# Mutating a helical minibinder against a DUF4440 domain-containing protein

The target was a DUF4440 domain-containing protein from Lactobacillaceae, possibly one domain of a longer chain.

Target sequence: MEKNKAIDGYRQFNVAMRNSDVTTLKQLLSSDFTLTHMSGFVQPIDQWLAQIANGQMHYFSSREQSVNARAIKNGWQVTGNNIVNAQINRGIRTDWQLHTVMEIIEKDGIPVIQKAVVTPY

Starting minibinder, 70 residues: DNQFIQEVLDSIIRIVILFRQFVKKISKNGDGDGDIKKEIKKFLKILRKELEYLKELLEEFREEIEKEEQ

The predicted pose of the binder on its target:
Amino acid sequence: MEKNKAIDGYRQFNVAMRNSDVTTLKQLLSSDFTLTHMSGFVQPIDQWLAQIANGQMHYFSSREQSVNARAIKNGWQVTGNNIVNAQINRGIRTDWQLHTVMEIIEKDGIPVIQKAVVTPY
Amino acid sequence: DNQFIQEVLDSIIRIVILFRQFVKKISKNGDGDGDIKKEIKKFLKILRKELEYLKELLEEFREEIEKEEQ
Repeated sequence: MEKNKAIDGYRQFNVAMRNSDVTTLKQLLSSDFTLTHMSGFVQPIDQWLAQIANGQMHYFSSREQSVNARAIKNGWQVTGNNIVNAQINRGIRTDWQLHTVMEIIEKDGIPVIQKAVVTPY
Repeated sequence: DNQFIQEVLDSIIRIVILFRQFVKKISKNGDGDGDIKKEIKKFLKILRKELEYLKELLEEFREEIEKEEQ
């Protein structure tokens, strides 16, 4: 898998996320995908996608500030900084500066995101 | 049950993150009195809304505990 295909996978993730496109997210993510939120909470795929679908997690926009990729054993570690406008439950909707690290591997010729770890920057 | 505790913890951590981001913003914008006041007002608005949500979560949690005690 080429580096640019892994970066495209990262970008498709952010587009699908800000559009609340659970169908596309499910196609991009491994069945055992987990998301580590900026709070440190590790969330399984089914719970996270359900929360997007029901509006508990609402991502209004995602503006890419940087993206890089580093080769790993079976794919790429893609690291990006995005400014994400999001509302969690009934909390404040605001811009979050989020540093995301993804492991993306190729399965049957397509990029599949194994996990994402999000921290604030 | 565990979901209430986790959401309370997440809200508290978000408040801490908001403070850290505010401090970084003020430190980088070292001059311009108007800019500092604008950032303080923005931060206080954001903080107040998240604190109100945390208050609501704590009240919901207290109510759930009281229902289990009867």

The site combined the target's strand residues Phe41, Ile88, Trp96 and Pro120 with two loops, one carrying Met38 and Ser39, the other Asn89 through Ile92. On binder helix 1, Gln6 lay against target Phe41, Asp10 and Ile13 met Ser39, and Arg14, Ile17 and Leu18 gathered around Trp96. On binder helix 2, Ile46, Lys49 and Glu50 surrounded target Ile92, Tyr53 covered Asn89 through Gly91, and Glu56 and Glu60 formed salt bridges with Arg90.

Every structure here, and every gain, loss or neutral effect, was estimated by computation rather than measured. Each candidate was made from, and compared with, the best design so far, called the reference.

## Candidate 1: Glu50Gln

The predicted interface for Glu50Gln was better than that of the starting design. Both side chains rested on target Ile92 and hydrogen-bonded to its backbone, so the contacts did not explain the gain. Glutamine keeps glutamate's reach without its charge, which may be easier to accommodate beside a hydrophobic residue. This candidate became the reference.

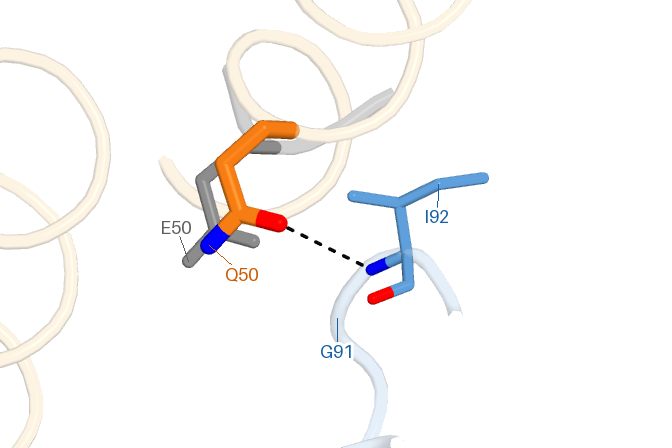
Glu50Gln beside target Gly91 and Ile92, with the old side chain in gray, the new one in orange and target residues in blue. In every panel, a dashed line is a polar contact in that particular model; only those that persist from model to model count as bonds in the text.

## Candidate 2: Ile17Ser + Leu18Phe

The Ile17Ser + Leu18Phe change was predicted to hurt binding severely. In the reference, binder Ile17 spanned target Met38, Trp96 and Pro120, while Leu18 also leaned on Trp96. The mutant could not be placed reliably on the target. Serine may have left this hydrophobic patch uncovered, or phenylalanine may have crowded it, but the two effects could not be separated. Neither mutation was kept.

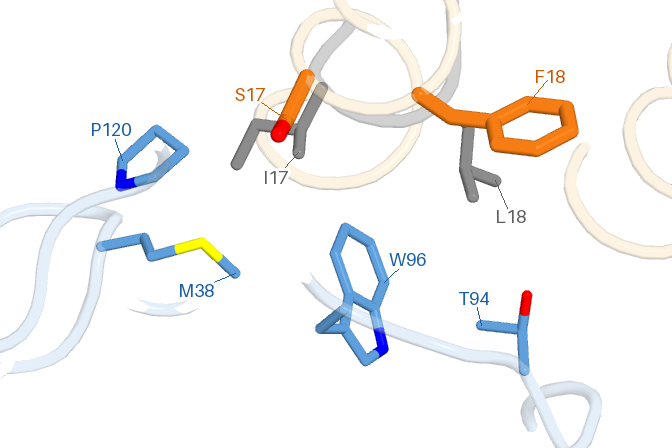
Ile17Ser + Leu18Phe with target Met38, Thr94, Trp96 and Pro120.

## Candidate 3: Leu18Ile + Ile46Leu

With Leu18Ile + Ile46Leu, modelled binding weakened sharply. Binder Leu18 had touched target Trp96 and binder Ile46 had touched target Ile92, but no dependable binding arrangement emerged afterwards. Both mutations preserve size and hydrophobicity while moving a branch point, suggesting that shape mattered at one or both positions. The reference stood.

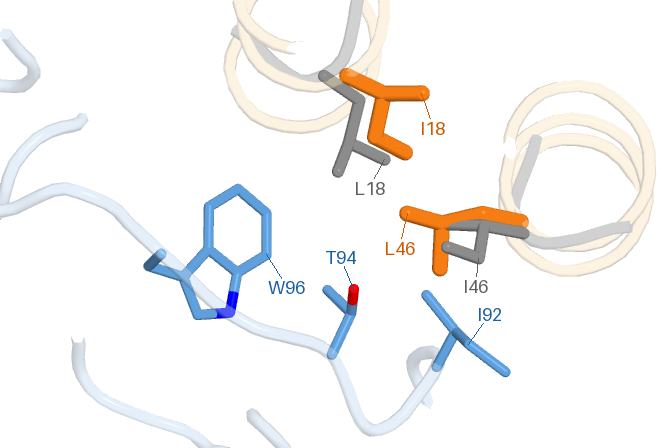
Leu18Ile + Ile46Leu laid onto the reference's pose, with target Ile92, Thr94 and Trp96.

## Candidate 4: Arg14Lys

The computed interface for Arg14Lys was far worse than that of the reference. Arginine had reached from helix 1 across target Met38, Ile88 and Trp96, whereas lysine left the binder's placement uncertain. Positive charge alone was evidently insufficient. Arginine's flat guanidinium group may have lain against this surface better than lysine's compact ammonium group. Lysine was not kept.

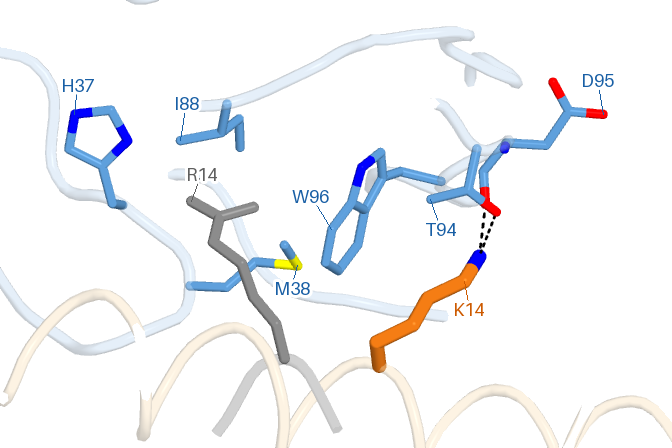
Arg14Lys with target His37, Met38, Ile88, Thr94, Asp95 and Trp96.

## Candidate 5: Gln21Glu

The Gln21Glu change greatly hurt predicted binding. Gln21, on binder helix 1, had only grazed the target strand at Asp95, Trp96 and Gln97, yet the mutant had no well-defined bound position. Glutamate may have been repelled by Asp95, and it also lacks the amide's ability to donate a hydrogen bond. Gln21 stayed.

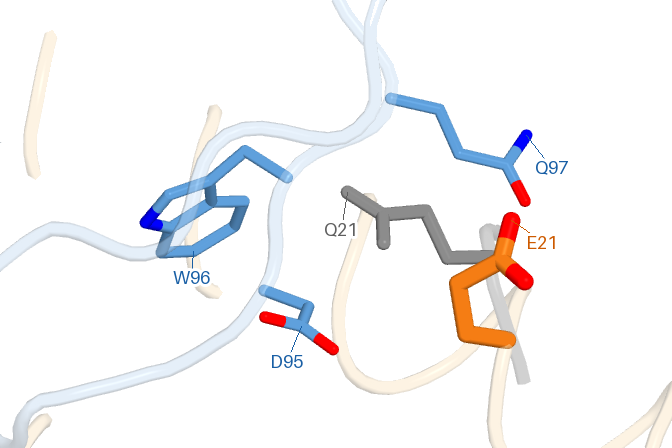
Gln21Glu alongside target Asp95, Trp96 and Gln97.

## Candidate 6: Ile46Leu

With Ile46Leu, binding was expected to weaken. The new leucine on helix 2 still met target Ile92 and also reached Thr94, while binder Leu18 picked up a contact with Ile92. Extra contacts therefore did not mean a better fit, and the mutation was dropped. The loss was smaller than in candidate 3, built on the same reference, suggesting that Leu18Ile had done additional harm there.

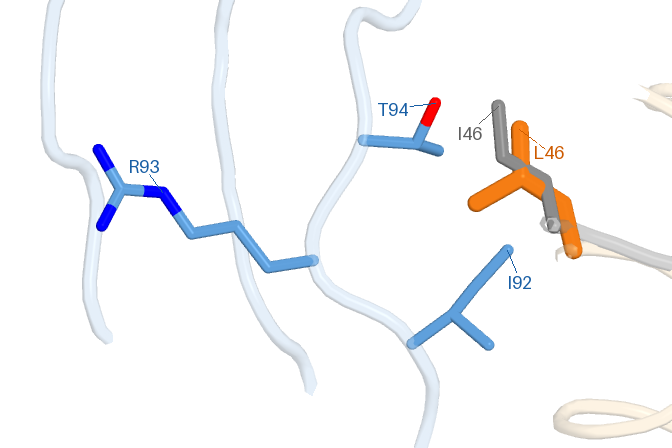
Ile46Leu near target Ile92, Arg93 and Thr94.

## Candidate 7: Arg14Glu

The modelled interface for Arg14Glu was better than that of the reference. Glutamate stayed against target Ile88 and Trp96 but no longer reached Met38, and binder Lys24 lost a hydrogen bond to the backbone of target Tyr121. These losses did not account for the gain. A negative charge may have suited a site bearing Arg90, although charge could not explain the gap between arginine and lysine. The new reference carried Arg14Glu + Glu50Gln.

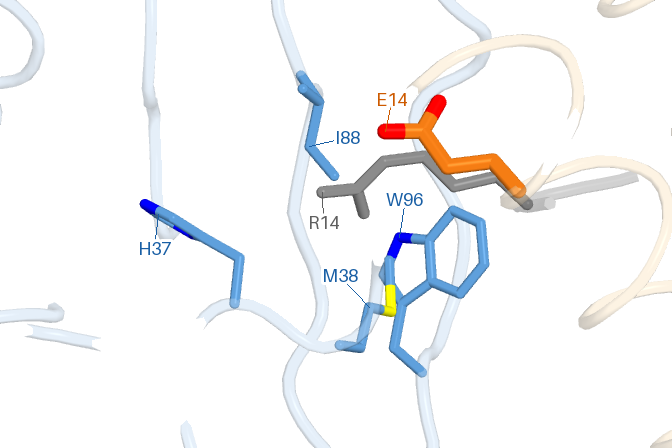
Arg14Glu with target His37, Met38, Ile88 and Trp96.

## Candidate 8: Ile17Val + Lys49Glu

The Ile17Val + Lys49Glu change hurt computed binding. Binder residue 17 still contacted target Met38, Trp96 and Pro120, and binder residue 49 still lay on target Ile92. Valine, one carbon smaller, may have filled its patch less snugly, or the charge reversal on helix 2 may have been unfavorable. The unchanged partners gave no way to decide, and both mutations were discarded.

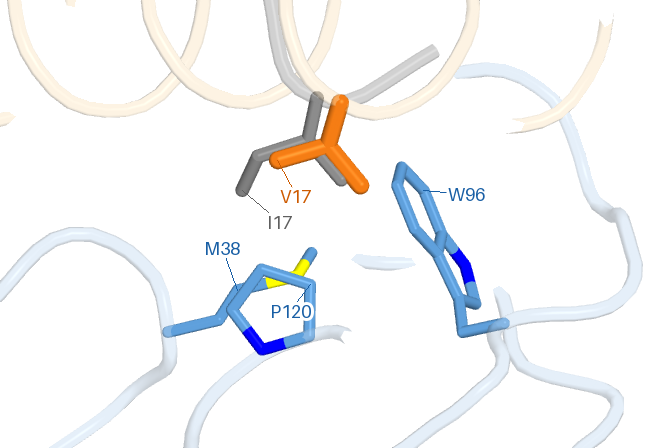
Ile17Val with target Met38, Trp96 and Pro120.

## Candidate 9: Asp10Gln

With Asp10Gln, predicted binding held roughly steady. Binder Asp10 had touched and hydrogen-bonded to target Ser39, while the longer glutamine settled against Phe41 instead. One interaction may have compensated for the other, or the hydrogen bond may have contributed little. The reference kept Asp10.

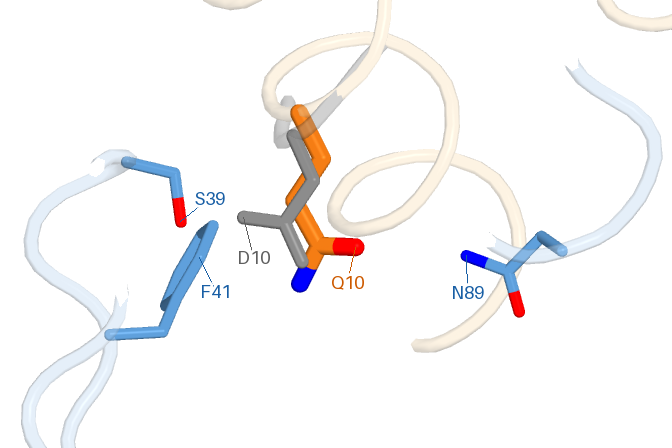
Asp10Gln near target Ser39, Phe41 and Asn89.

## Candidate 10: Ile46Leu

The predicted interface for Ile46Leu, now in the presence of Glu14, was far worse than that of the reference. Leucine still touched target Ile92, but contacts around it shifted. Binder Leu18 gained Ile92, binder Lys49 lost it, and binder Glu14 traded target Ile88 for Met38. A small change of shape on helix 2 thus appeared to disturb the seating of both helices. It was not carried forward.

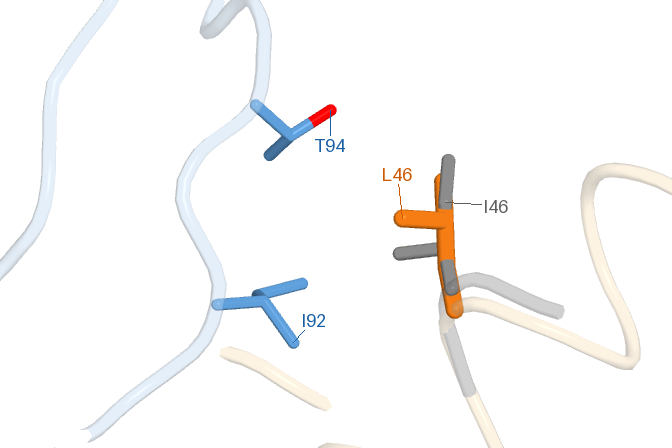
Ile46Leu beside target Ile92 and Thr94.

## Candidate 11: Leu18Ala

The Leu18Ala change was expected to hurt binding badly. Binder Leu18 had rested on target Trp96, and without it no convincing complex emerged. Alanine favors helices, so the likelier cause was lost hydrophobic packing, either against the indole ring or within the binder. Leu18 was retained.

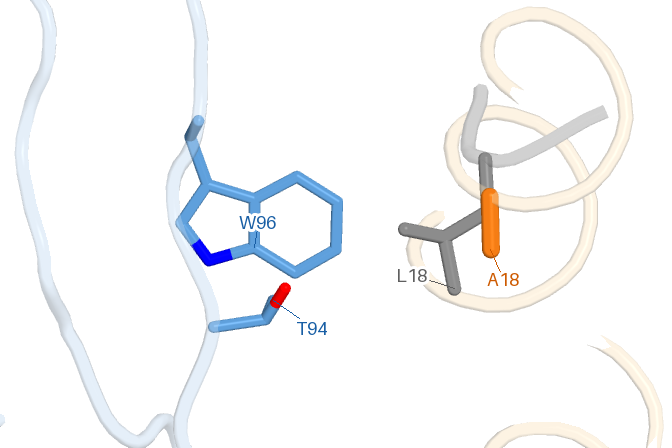
Leu18Ala with target Thr94 and Trp96.

## Candidate 12: Ile13Asn

With Ile13Asn, computed binding weakened greatly. Both side chains lay against target Ser39, so the contacts offered no explanation. Asparagine is more polar and less comfortable in a helix, and it may have paid a cost for shedding water or loosened helix 1. The reference was unchanged.

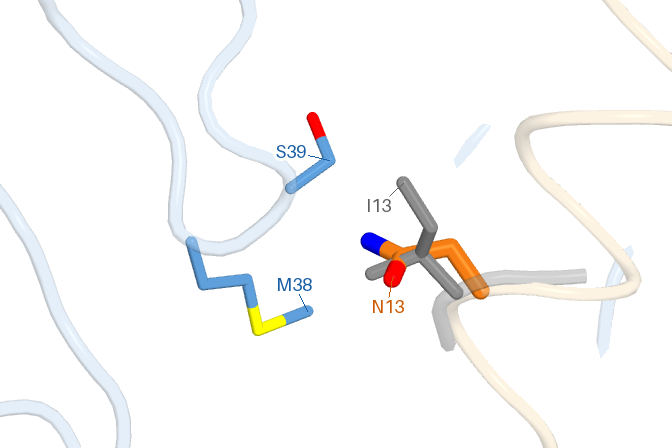
Ile13Asn next to target Met38 and Ser39.

## Candidate 13: Ser27Lys

The modelled interface for Ser27Lys was about equal to that of the reference. Neither residue at this helix 1 position made a lasting contact with the target, which probably explained why added length and charge mattered so little. The mutation was not adopted.

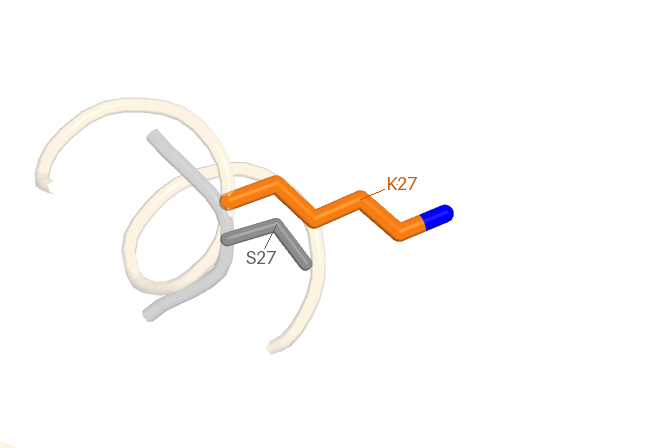
Ser27Lys, with no target residue close enough to be drawn.

## Candidate 14: Glu14Ala

The Glu14Ala change hurt predicted binding substantially. Binder Glu14 had lain against target Ile88 and Trp96, whereas alanine only brushed Trp96. The earlier gain from Arg14Glu therefore seemed to involve more than removing arginine, with the position needing enough side chain to reach the target's strands. Glu14 stayed.

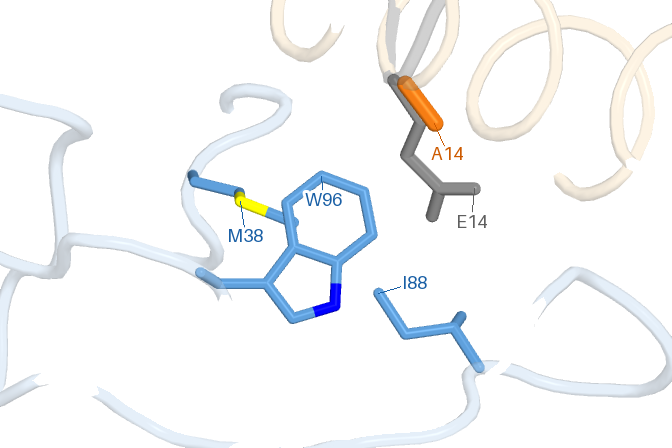
Glu14Ala with target Met38, Ile88 and Trp96.

## Candidate 15: Glu7Leu + Lys42Glu

With Glu7Leu + Lys42Glu, modelled binding improved. On helix 1, Glu7 had rested on target Asn89, which leucine only skimmed. On helix 2, residue 42 had no persistent target contact before or after. The new interactions lay elsewhere: binder Gln21 gained a hydrogen bond to the backbone of target Asp95, and binder Glu56 recovered the salt bridge with target Arg90 seen in the starting design.

The benefit may have been indirect, through helix stability or positioning, and could not be assigned to either mutation alone. Both entered the reference.

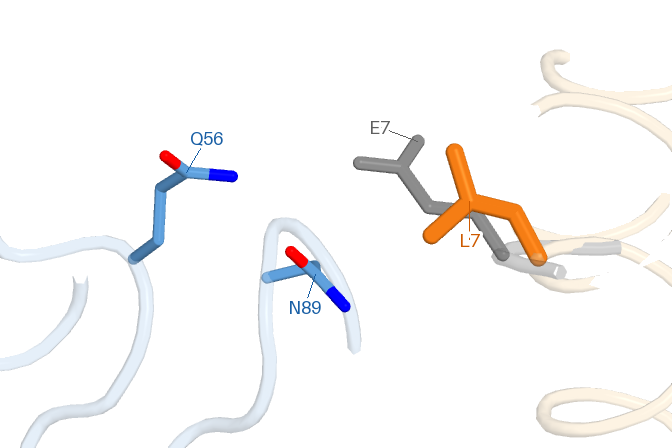
Glu7Leu with target Gln56 and Asn89.

## Candidate 16: Ile46Leu

The computed interface for Ile46Leu was far worse than that of the updated reference. Contact with target Ile92 persisted, but once more binder Leu18 also met Ile92 and binder Glu14 switched from target Ile88 to Met38. Binder Gln21 also stopped resting on target Gln97. The recurring pattern suggested that isoleucine's branching helped keep helix 1 aligned, and Ile46 was retained.

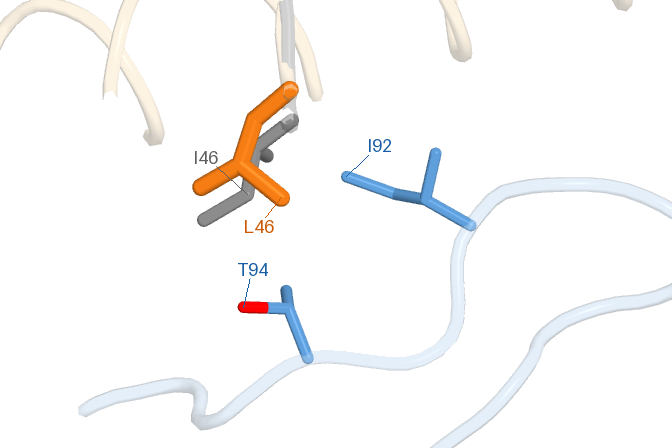
Ile46Leu with target Ile92 and Thr94.

## Candidate 17: Glu14Trp

The Glu14Trp change was predicted to hurt binding heavily. Glutamate had fitted against target Ile88 and Trp96, but with tryptophan the binder found no reliable placement. Although those neighbors are hydrophobic, a rigid double ring may have been too bulky for a space that accepted flexible arginine and glutamate. The mutation was dropped.

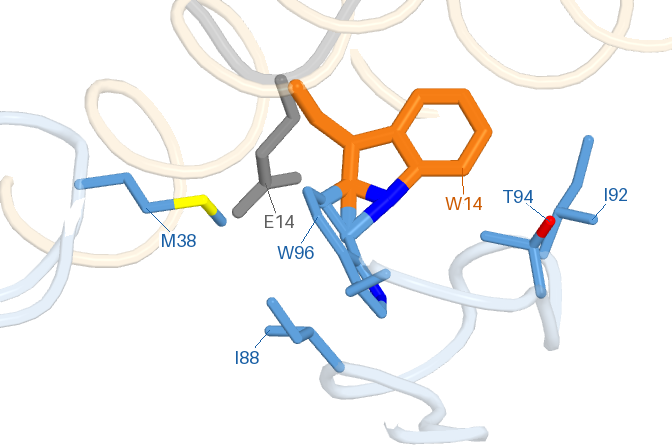
Glu14Trp among target Met38, Ile88, Ile92, Thr94 and Trp96.

## Candidate 18: Leu7Glu + Ile46Leu

With Leu7Glu + Ile46Leu, expected binding fell steeply. The restored binder Glu7 lay on target Asn89 again, and Leu46 touched target Thr94 as well as Ile92. Binder Glu14 gained target Met38 and binder Leu18 gained Ile92, while binder Gln21 lost its packing against Gln97 and Glu56 its salt bridge with Arg90. Because Ile46Leu alone had already been very costly, the result did not reveal how much Leu7 mattered. Neither mutation was kept.

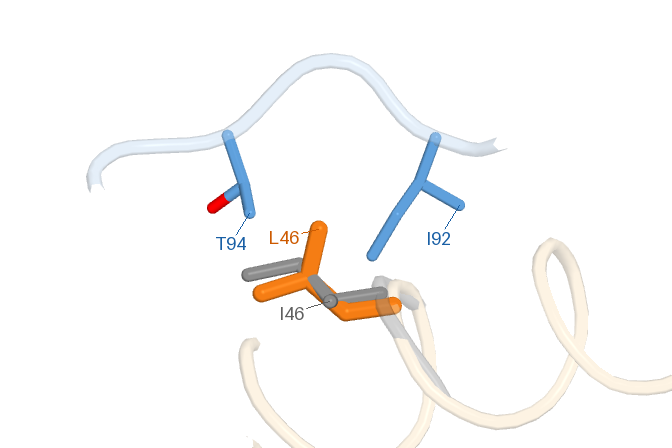
Ile46Leu near target Ile92 and Thr94.

## Candidate 19: Leu9Ile

The predicted interface for Leu9Ile was roughly level with that of the reference. This helix 1 position had no consistent contact with the target in either form. Exchanging leucine and isoleucine thus seemed tolerable away from the interface, in contrast to position 46. The reference kept Leu9.

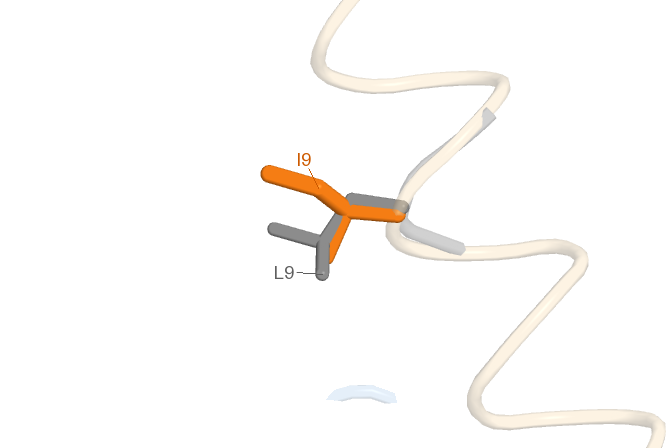
Leu9Ile, with no target residue near enough to be drawn.

## The final design

The best design was candidate 15, carrying Glu7Leu + Arg14Glu + Lys42Glu + Glu50Gln. Its predicted binding was far better than that of the starting design, and its interface was modelled with confidence.

Final sequence: DNQFIQLVLDSIIEIVILFRQFVKKISKNGDGDGDIKKEIKEFLKILRKQLEYLKELLEEFREEIEKEEQ

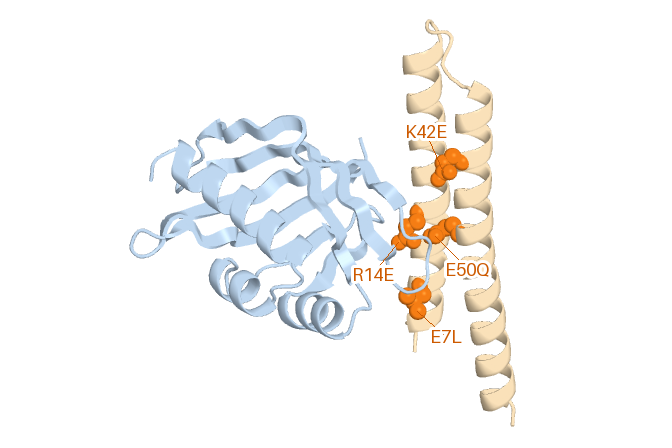
The whole final complex, with the target in pale blue, the binder in pale orange and the side chains that differ from the start as orange spheres.

## What this target wants from a binder

The predictions favored closely fitted aliphatic side chains on helix 1: Ile17 across target Met38, Trp96 and Pro120, Leu18 on Trp96, and Ile13 beside Ser39. Binder position 14, facing target Ile88 and Trp96, did best with glutamate and tolerated arginine. Position 21 favored a neutral amide, which in the final design hydrogen-bonded to the backbone of target Asp95 and Gln97.

On helix 2, they favored β-branched Ile46 against target Ile92 and neutral Gln50 bonding to that residue's backbone. Binder Lys49 also lay on Ile92, Tyr53 covered target Arg90 and Gly91, and acidic Glu56 and Glu60 paired with Arg90. These supporting contacts, like that of binder Gln6 with target Phe41, were never tested individually. Binder Leu7 and Glu42 were favored as a pair, while positions 9, 10 and 27 tolerated the substitutions tried.

The predictions argued against shortening Leu18, putting asparagine at position 13, placing an acid at position 21 near target Asp95, or using lysine, alanine or tryptophan at position 14. They also disfavored Ile46Leu in every background tried, suggesting that at the center of this site a side chain needed a matching shape as well as suitable chemistry.